Q: How does a nanobody grip a surface where exposed aromatic rings sit beside lysines and arginines? That is the problem posed by this site on the ribonuclease P protein component from Flavobacteriales.

Target: MNQKYPTKEKLKQKREIDLLFGKGKWLTCGNLRVISIDLDKKPQEGLIVENQKVGVSVSKRYFKKAVHRNRIKRQLREVYRLNKSVFTTVFGAHSLSMIFWVSSEMPKDFKSLEQNFISLCKSKK

Starting nanobody: EVQLVESGGGLVQPGGSLRLSCAASGFDLDDYSMSWVRQAPGKGLEWVATILSMDGLKYYVDSVKGRFTISRDNAKKSLYLQMNSLRAEDTAVYYCARNADDRFTKGGGIKYDHRGQGTLVTVSS

Folding the sequences together gives this model.
Amino acid sequence: MNQKYPTKEKLKQKREIDLLFGKGKWLTCGNLRVISIDLDKKPQEGLIVENQKVGVSVSKRYFKKAVHRNRIKRQLREVYRLNKSVFTTVFGAHSLSMIFWVSSEMPKDFKSLEQNFISLCKSKK
Amino acid sequence: EVQLVESGGGLVQPGGSLRLSCAASGFDLDDYSMSWVRQAPGKGLEWVATILSMDGLKYYVDSVKGRFTISRDNAKKSLYLQMNSLRAEDTAVYYCARNADDRFTKGGGIKYDHRGQGTLVTVSS
């Protein structure tokens, strides 16, 4: 099982981010939110991706210091990396997604963050 | 107490420019996604532009894209809408609005929790 998070899977291109916020769908579970679009289900003219792309975000609204936001972002990337197969199955192999932490509290520990992440994936209908 | 006060409206000829300002108080401006909405005579509210709390991502209704620019200055607690190449159909009362939560999708239902009193823009020969 591939548990890497290579550059090709990172959501960074403005065109892809704009499409995501233009046509993506939101899902919330606990302290996590995701916006996602499955390009196999919603094909876009002139845009083909070879693999899913995932980004992570933490708003200044919740954490003013960059060191705290960056620590949370690392944890979000780690939980995605370790649970990529379930995420891919749920959101699609050719999807664009961005994962948000939406709480003013740091994640209690990695295990609770991972449980929240898995629950988020399972909550998609 | 959250307050939003718009200014900068007025009478302008087609092809002209105006810059709208919105003074925000009672909250940290960069913590929230912010929007401009407008209401033309005899019509409902129309979403015009949003600037997300995340990295200043900006989105516009298609009819103003390329002509209008949303921006904010967090130090001055001010939101702006630069309107260039104005047309008669841009005539409306323009409102500064705070988005109710972090979720945004262009073309999706956007909810606002605060809105100012508005500033009138009239584009007429």

A: The structures and verdicts here all come from computation, not measurement. Numbering runs sequentially along each chain, without an antibody scheme, and residues are the binder's unless marked as the target's.

Q: Is D31T with D102A beneficial, detrimental or neutral?

A: Detrimental, by prediction, so the start remains the running best. D31 in CDR1 forms a salt bridge with target K64, and D102 in CDR3 with target R61. The mutant removes both charges and cannot be placed reliably.

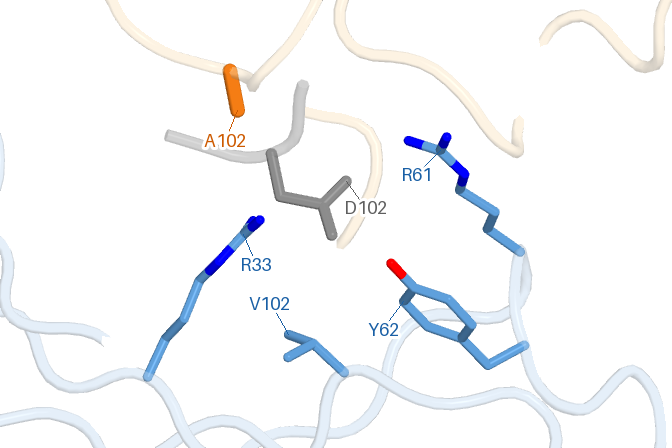
D102A overlaid on the earlier pose, with the old side chain gray, the new orange, and target R33, R61, Y62 and V102 blue. In every panel, a dashed line is a polar contact in that particular model; the text goes by what most predictions agree on, which may be fewer bonds.

Q: Would D55F likely compromise the binder's hold?

A: Unlikely; the predicted hold tightens greatly, making this the running best. D55 in CDR2 has no steady partner, whereas phenylalanine rests against target I17, F21 and M98. Covering that hydrophobic patch probably explains the gain.

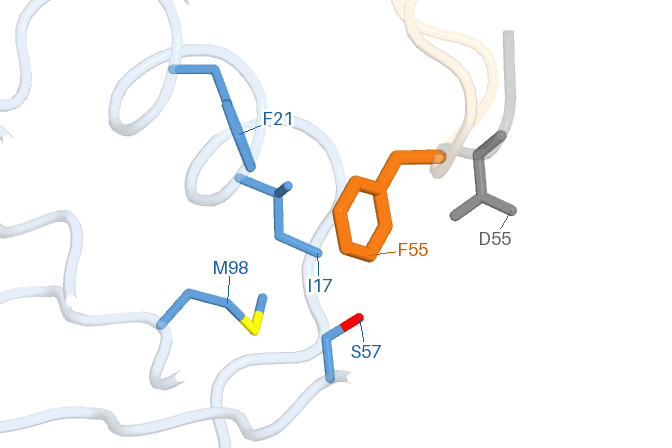
D55F, with the old binder overlaid on the new pose, near target I17, F21, S57 and M98.

Q: Does D102I with T105V damage binding?

A: It doesn't; predicted binding improves, and both mutations carry forward. Position 102 trades polar bonds to target S59 and R61 for packing against target W26, R33, F100 and V102. V105 gives up threonine's hydrogen bonds but adds target F21 and I35. Nonpolar side chains seem to suit this face.

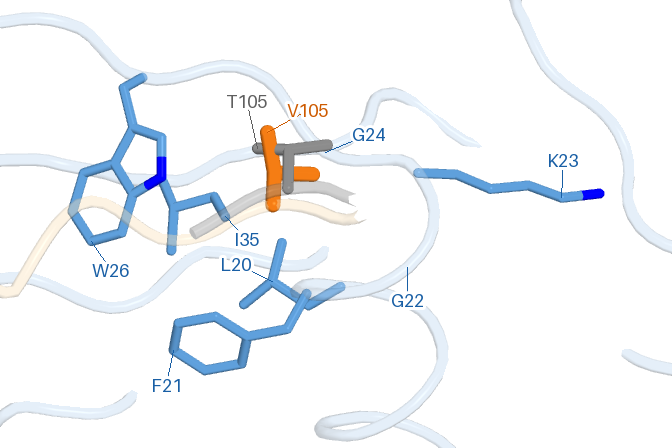
T105V beside target F21, K23, G24, W26 and I35.

Q: What happens to binding with I102P and V105T?

A: Predicted binding drops steeply, leaving no dependable pose. Proline may distort CDR3, while threonine returns a hydroxyl to largely nonpolar surroundings.

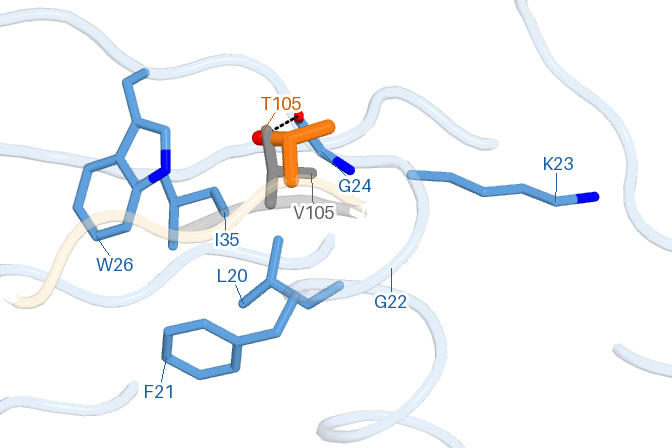
V105T beside target F21, K23, G24, W26 and I35.

Q: Where does I102D with R103G land relative to the running best?

A: Far below it in the predictions. Both original side chains lie against target W26 and R33, whereas aspartate and glycine only graze the surface, suggesting that lost packing is the cost.

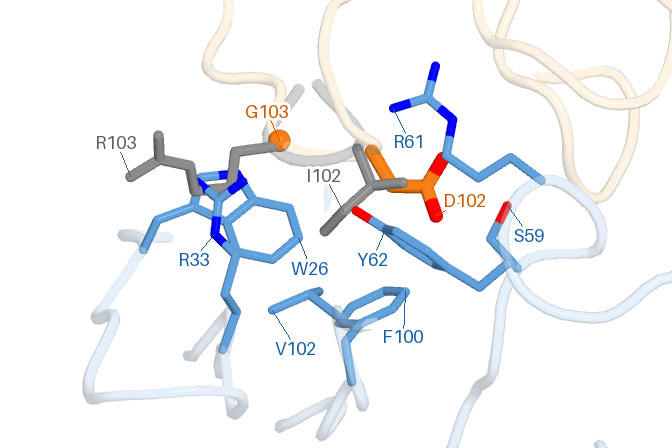
I102D and R103G near target W26, R33, S59, R61 and F100.

Q: Which label fits K106Y: beneficial, detrimental or neutral?

A: Strongly detrimental, as modelled. K106 in CDR3 hydrogen-bonds to target F21, backbone to backbone, and leans on target G22. Tyrosine loses that bond and most of the contact, perhaps because its ring displaces the loop.

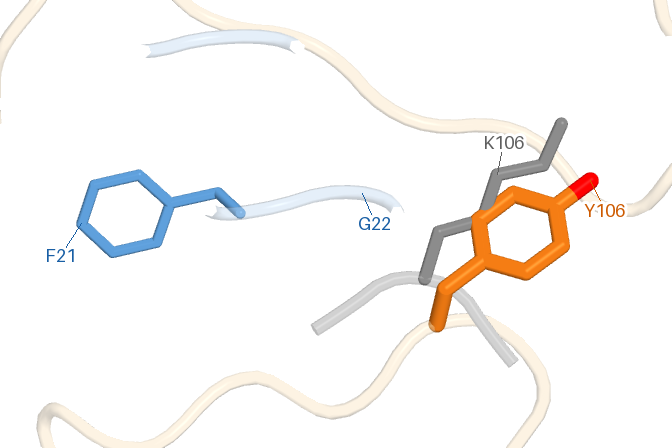
K106Y beside target F21 and G22.

Q: Would I102F with R103W loosen the hold?

A: Yes, the predicted hold weakens greatly. W103 still meets target W26 and R33, but F102 leaves them and reaches target Y62, while V105 loses target K23 and G24. The rings may crowd the loop.

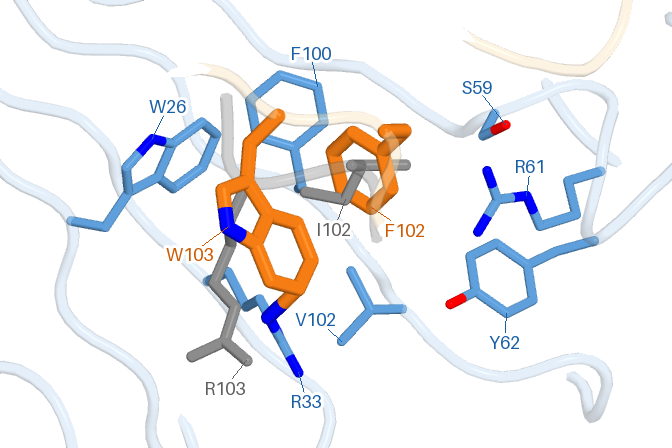
I102F and R103W near target W26, R33, Y62, F100 and V102.

Q: Does K106L damage binding?

A: It does; computed binding suffers badly. Leucine also loses the backbone bond to target F21 and only brushes target G22. A side chain can apparently matter through how it positions its backbone.

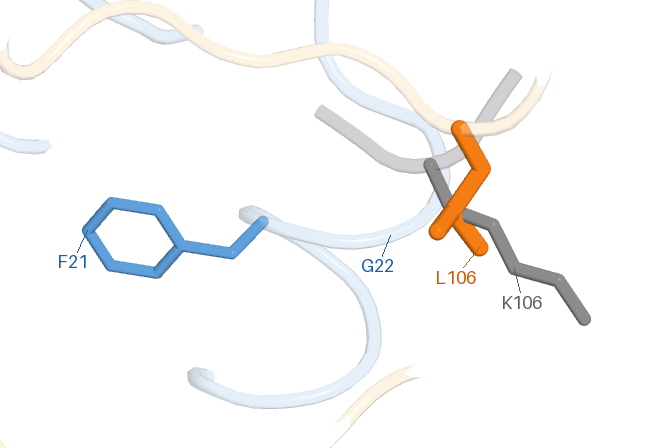
K106L beside target F21 and G22.

Q: What happens if M54W and R103T come in together?

A: Predicted binding decreases. In CDR2, W54 keeps target F100 and exchanges target S59 for F21, which the binder's F55 no longer touches. The shorter T103 retains target W26 but loses target R33 and the hydrogen bond to target T28. Either mutation could be responsible.

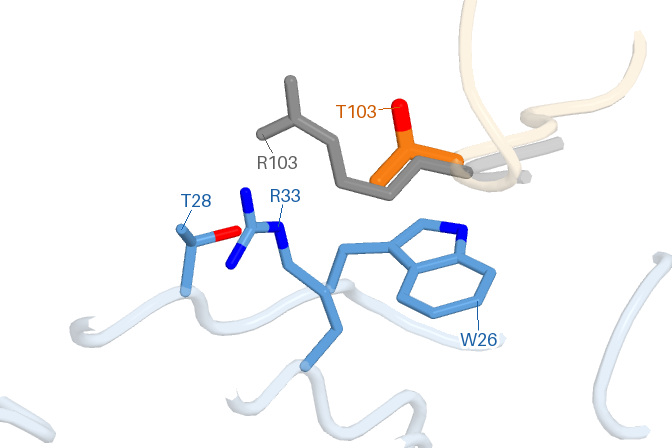
R103T beside target W26, T28 and R33.

Q: Where does D31E with F55W land?

A: Above the running best, by prediction, and it takes over. The longer E31 keeps the salt bridge to target K64 and adds contact with target R61. W55 still covers target I17, F21 and M98, and its larger ring reaches target F100. Extra reach plausibly helps, though neither mutation is tested alone.

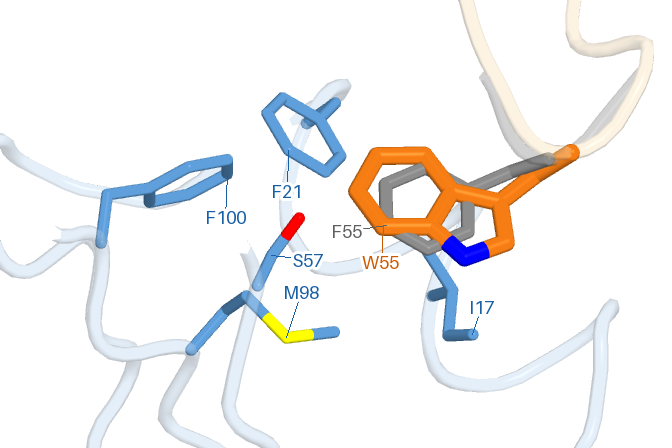
F55W among target I17, F21, S57, M98 and F100.

Q: Is Y59T with K106Y beneficial, detrimental or neutral?

A: Severely detrimental in the model, with no trustworthy pose. Y59 in CDR2 hydrogen-bonds to target D18 and lies against target F21, which threonine is probably too short to match. But K106Y already hurts alone, so Y59T's share is unknown.

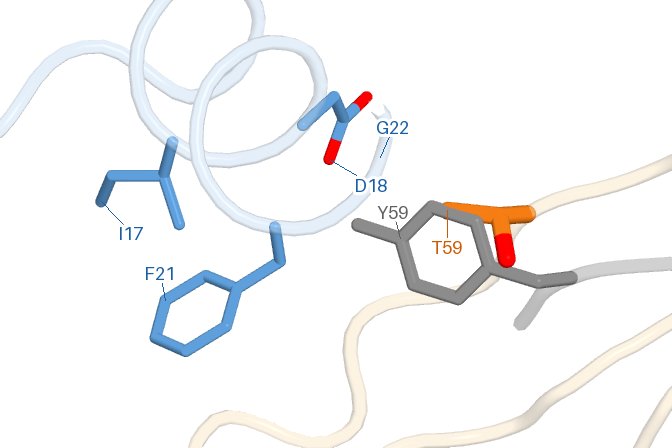
Y59T near target I17, D18, F21 and G22.

Q: Would D30S with Y32E compromise the hold?

A: Yes, a large loss is expected. In CDR1, S30 gives up the salt bridge to target K60. E32 gains one with target R61, where tyrosine simply packs, but E31 switches its bridge from target K64 to K60. New charge pairs apparently fail to repay the rearrangement.

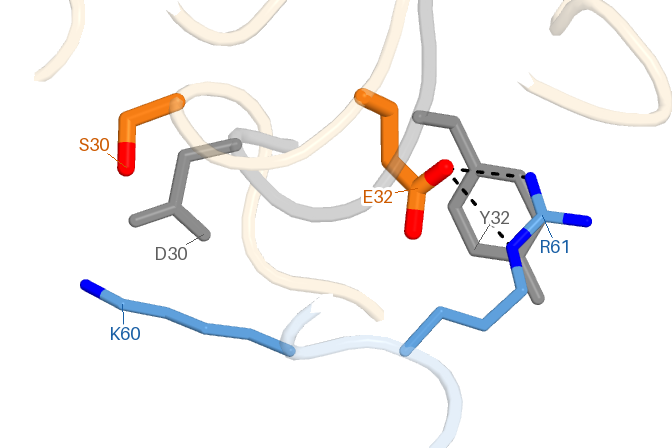
Y32E and D30S beside target K60 and R61.

Q: Does I102V damage binding?

A: It does; predicted binding suffers greatly. Isoleucine touches target W26, R33, R61, F100 and V102. Valine, a carbon smaller, may underfill that space, but without a reliable pose the size of the loss is unexplained.

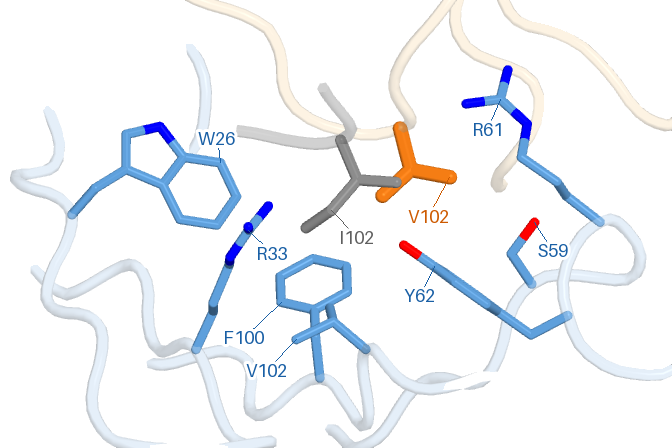
I102V among target W26, R33, R61, F100 and V102.

Q: What happens to binding with E31D and A100G?

A: It falls sharply in the prediction, and the pose is uncertain. Aspartate shortens the reach toward target K60, R61 and K64. Glycine may loosen CDR3 where A100's backbone bonds to target R61. Their effects cannot be separated.

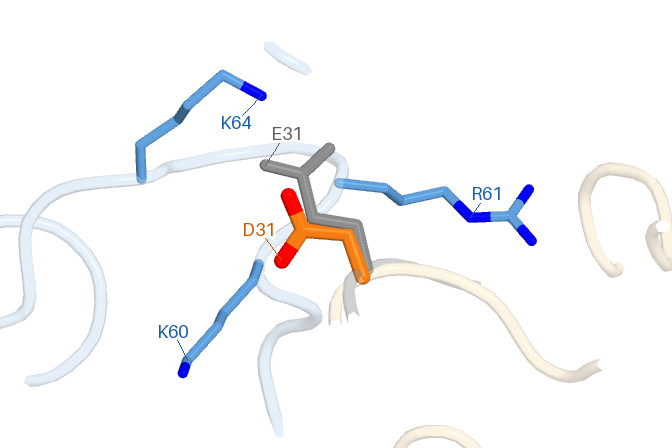
E31D overlaid on the earlier pose, near target K60, R61 and K64.

Q: Where does I102D alone land?

A: Far below the running best, as computed. Aspartate regains its hydrogen bond to target S59 and salt bridge to target R61, but isoleucine's packing goes, as do R103's bonds to target W26 and T28. Hydrophobic fit seems worth more here than charge pairing.

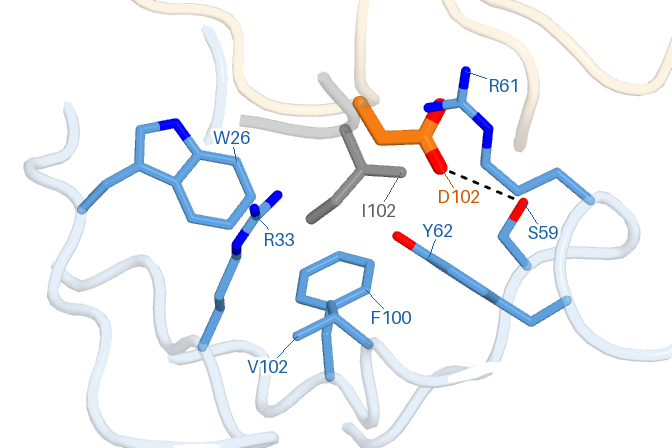
I102D among target W26, R33, S59, R61 and F100.

Q: Is K106A beneficial, detrimental or neutral?

A: Detrimental, though the predicted loss is milder than with tyrosine or leucine. Alanine preserves the backbone bond to target F21 and contact with target G22, which may soften the cost, but V105 slips off target F21 and I35.

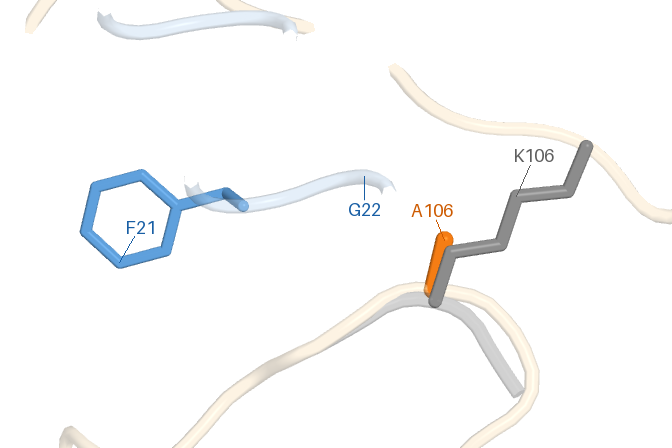
K106A beside target F21 and G22.

Q: Would R103Y weaken the hold?

A: Yes, greatly, according to the model. Tyrosine removes a positive charge near target R33 but loses the hydrogen bonds to target W26 and T28. It spreads onto target F100 and V102, while I102 loses target W26, R33 and F100, suggesting that the neighbours compete for space.

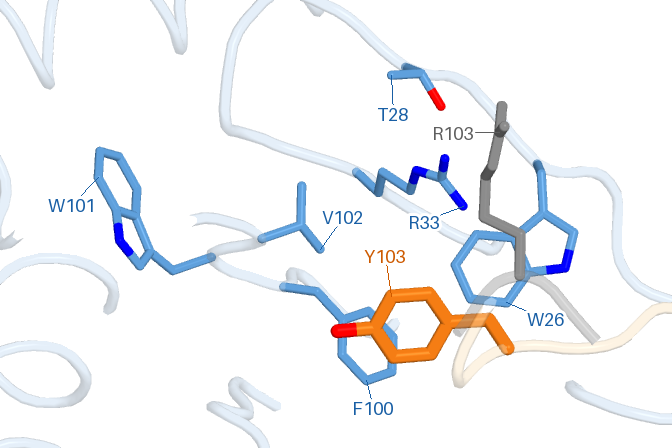
R103Y near target W26, T28, R33, F100 and V102.

Q: Does A100F with F104S damage binding?

A: It does; predicted binding suffers heavily, and no credible pose emerges. In the running best, the backbones of A100 and F104 bond to target R61 and W26 respectively, and F104 touches target F21. Added bulk, the lost ring or both could unsettle CDR3.

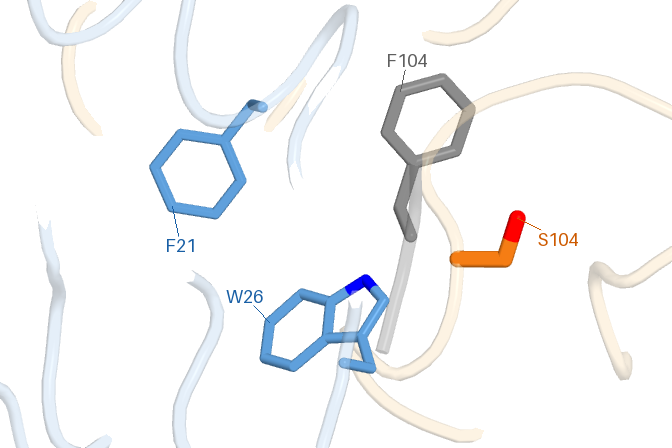
F104S beside target F21 and W26.

Q: Which design comes out best overall?

A: The one carrying D31E, D55W, D102I and T105V. It ranks far above the start, with a confidently predicted interface.

Its sequence: EVQLVESGGGLVQPGGSLRLSCAASGFDLDEYSMSWVRQAPGKGLEWVATILSMWGLKYYVDSVKGRFTISRDNAKKSLYLQMNSLRAEDTAVYYCARNADIRFVKGGGIKYDHRGQGTLVTVSS

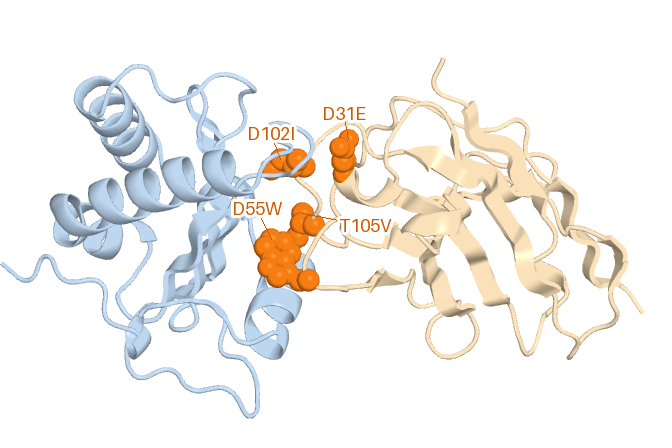
The whole complex, with the target pale blue, the binder pale orange and side chains differing from the start as orange spheres.

Q: What does this target want from a binder?

A: The predictions favor a hydrophobic centre with polar edges. That means an aromatic at 55 over target I17, F21 and M98, and isoleucine at 102 against target W26 and F100, accompanied by valine at 105. Around them, acidic residues at 30 and 31 meet target K60 and K64, Y59 bonds to target D18, R103 to target W26 and T28, and K106's backbone to target F21.

They disfavor shrinking or charging I102, replacing K106, putting a ring at 103, and assuming that a new salt bridge will repay lost packing.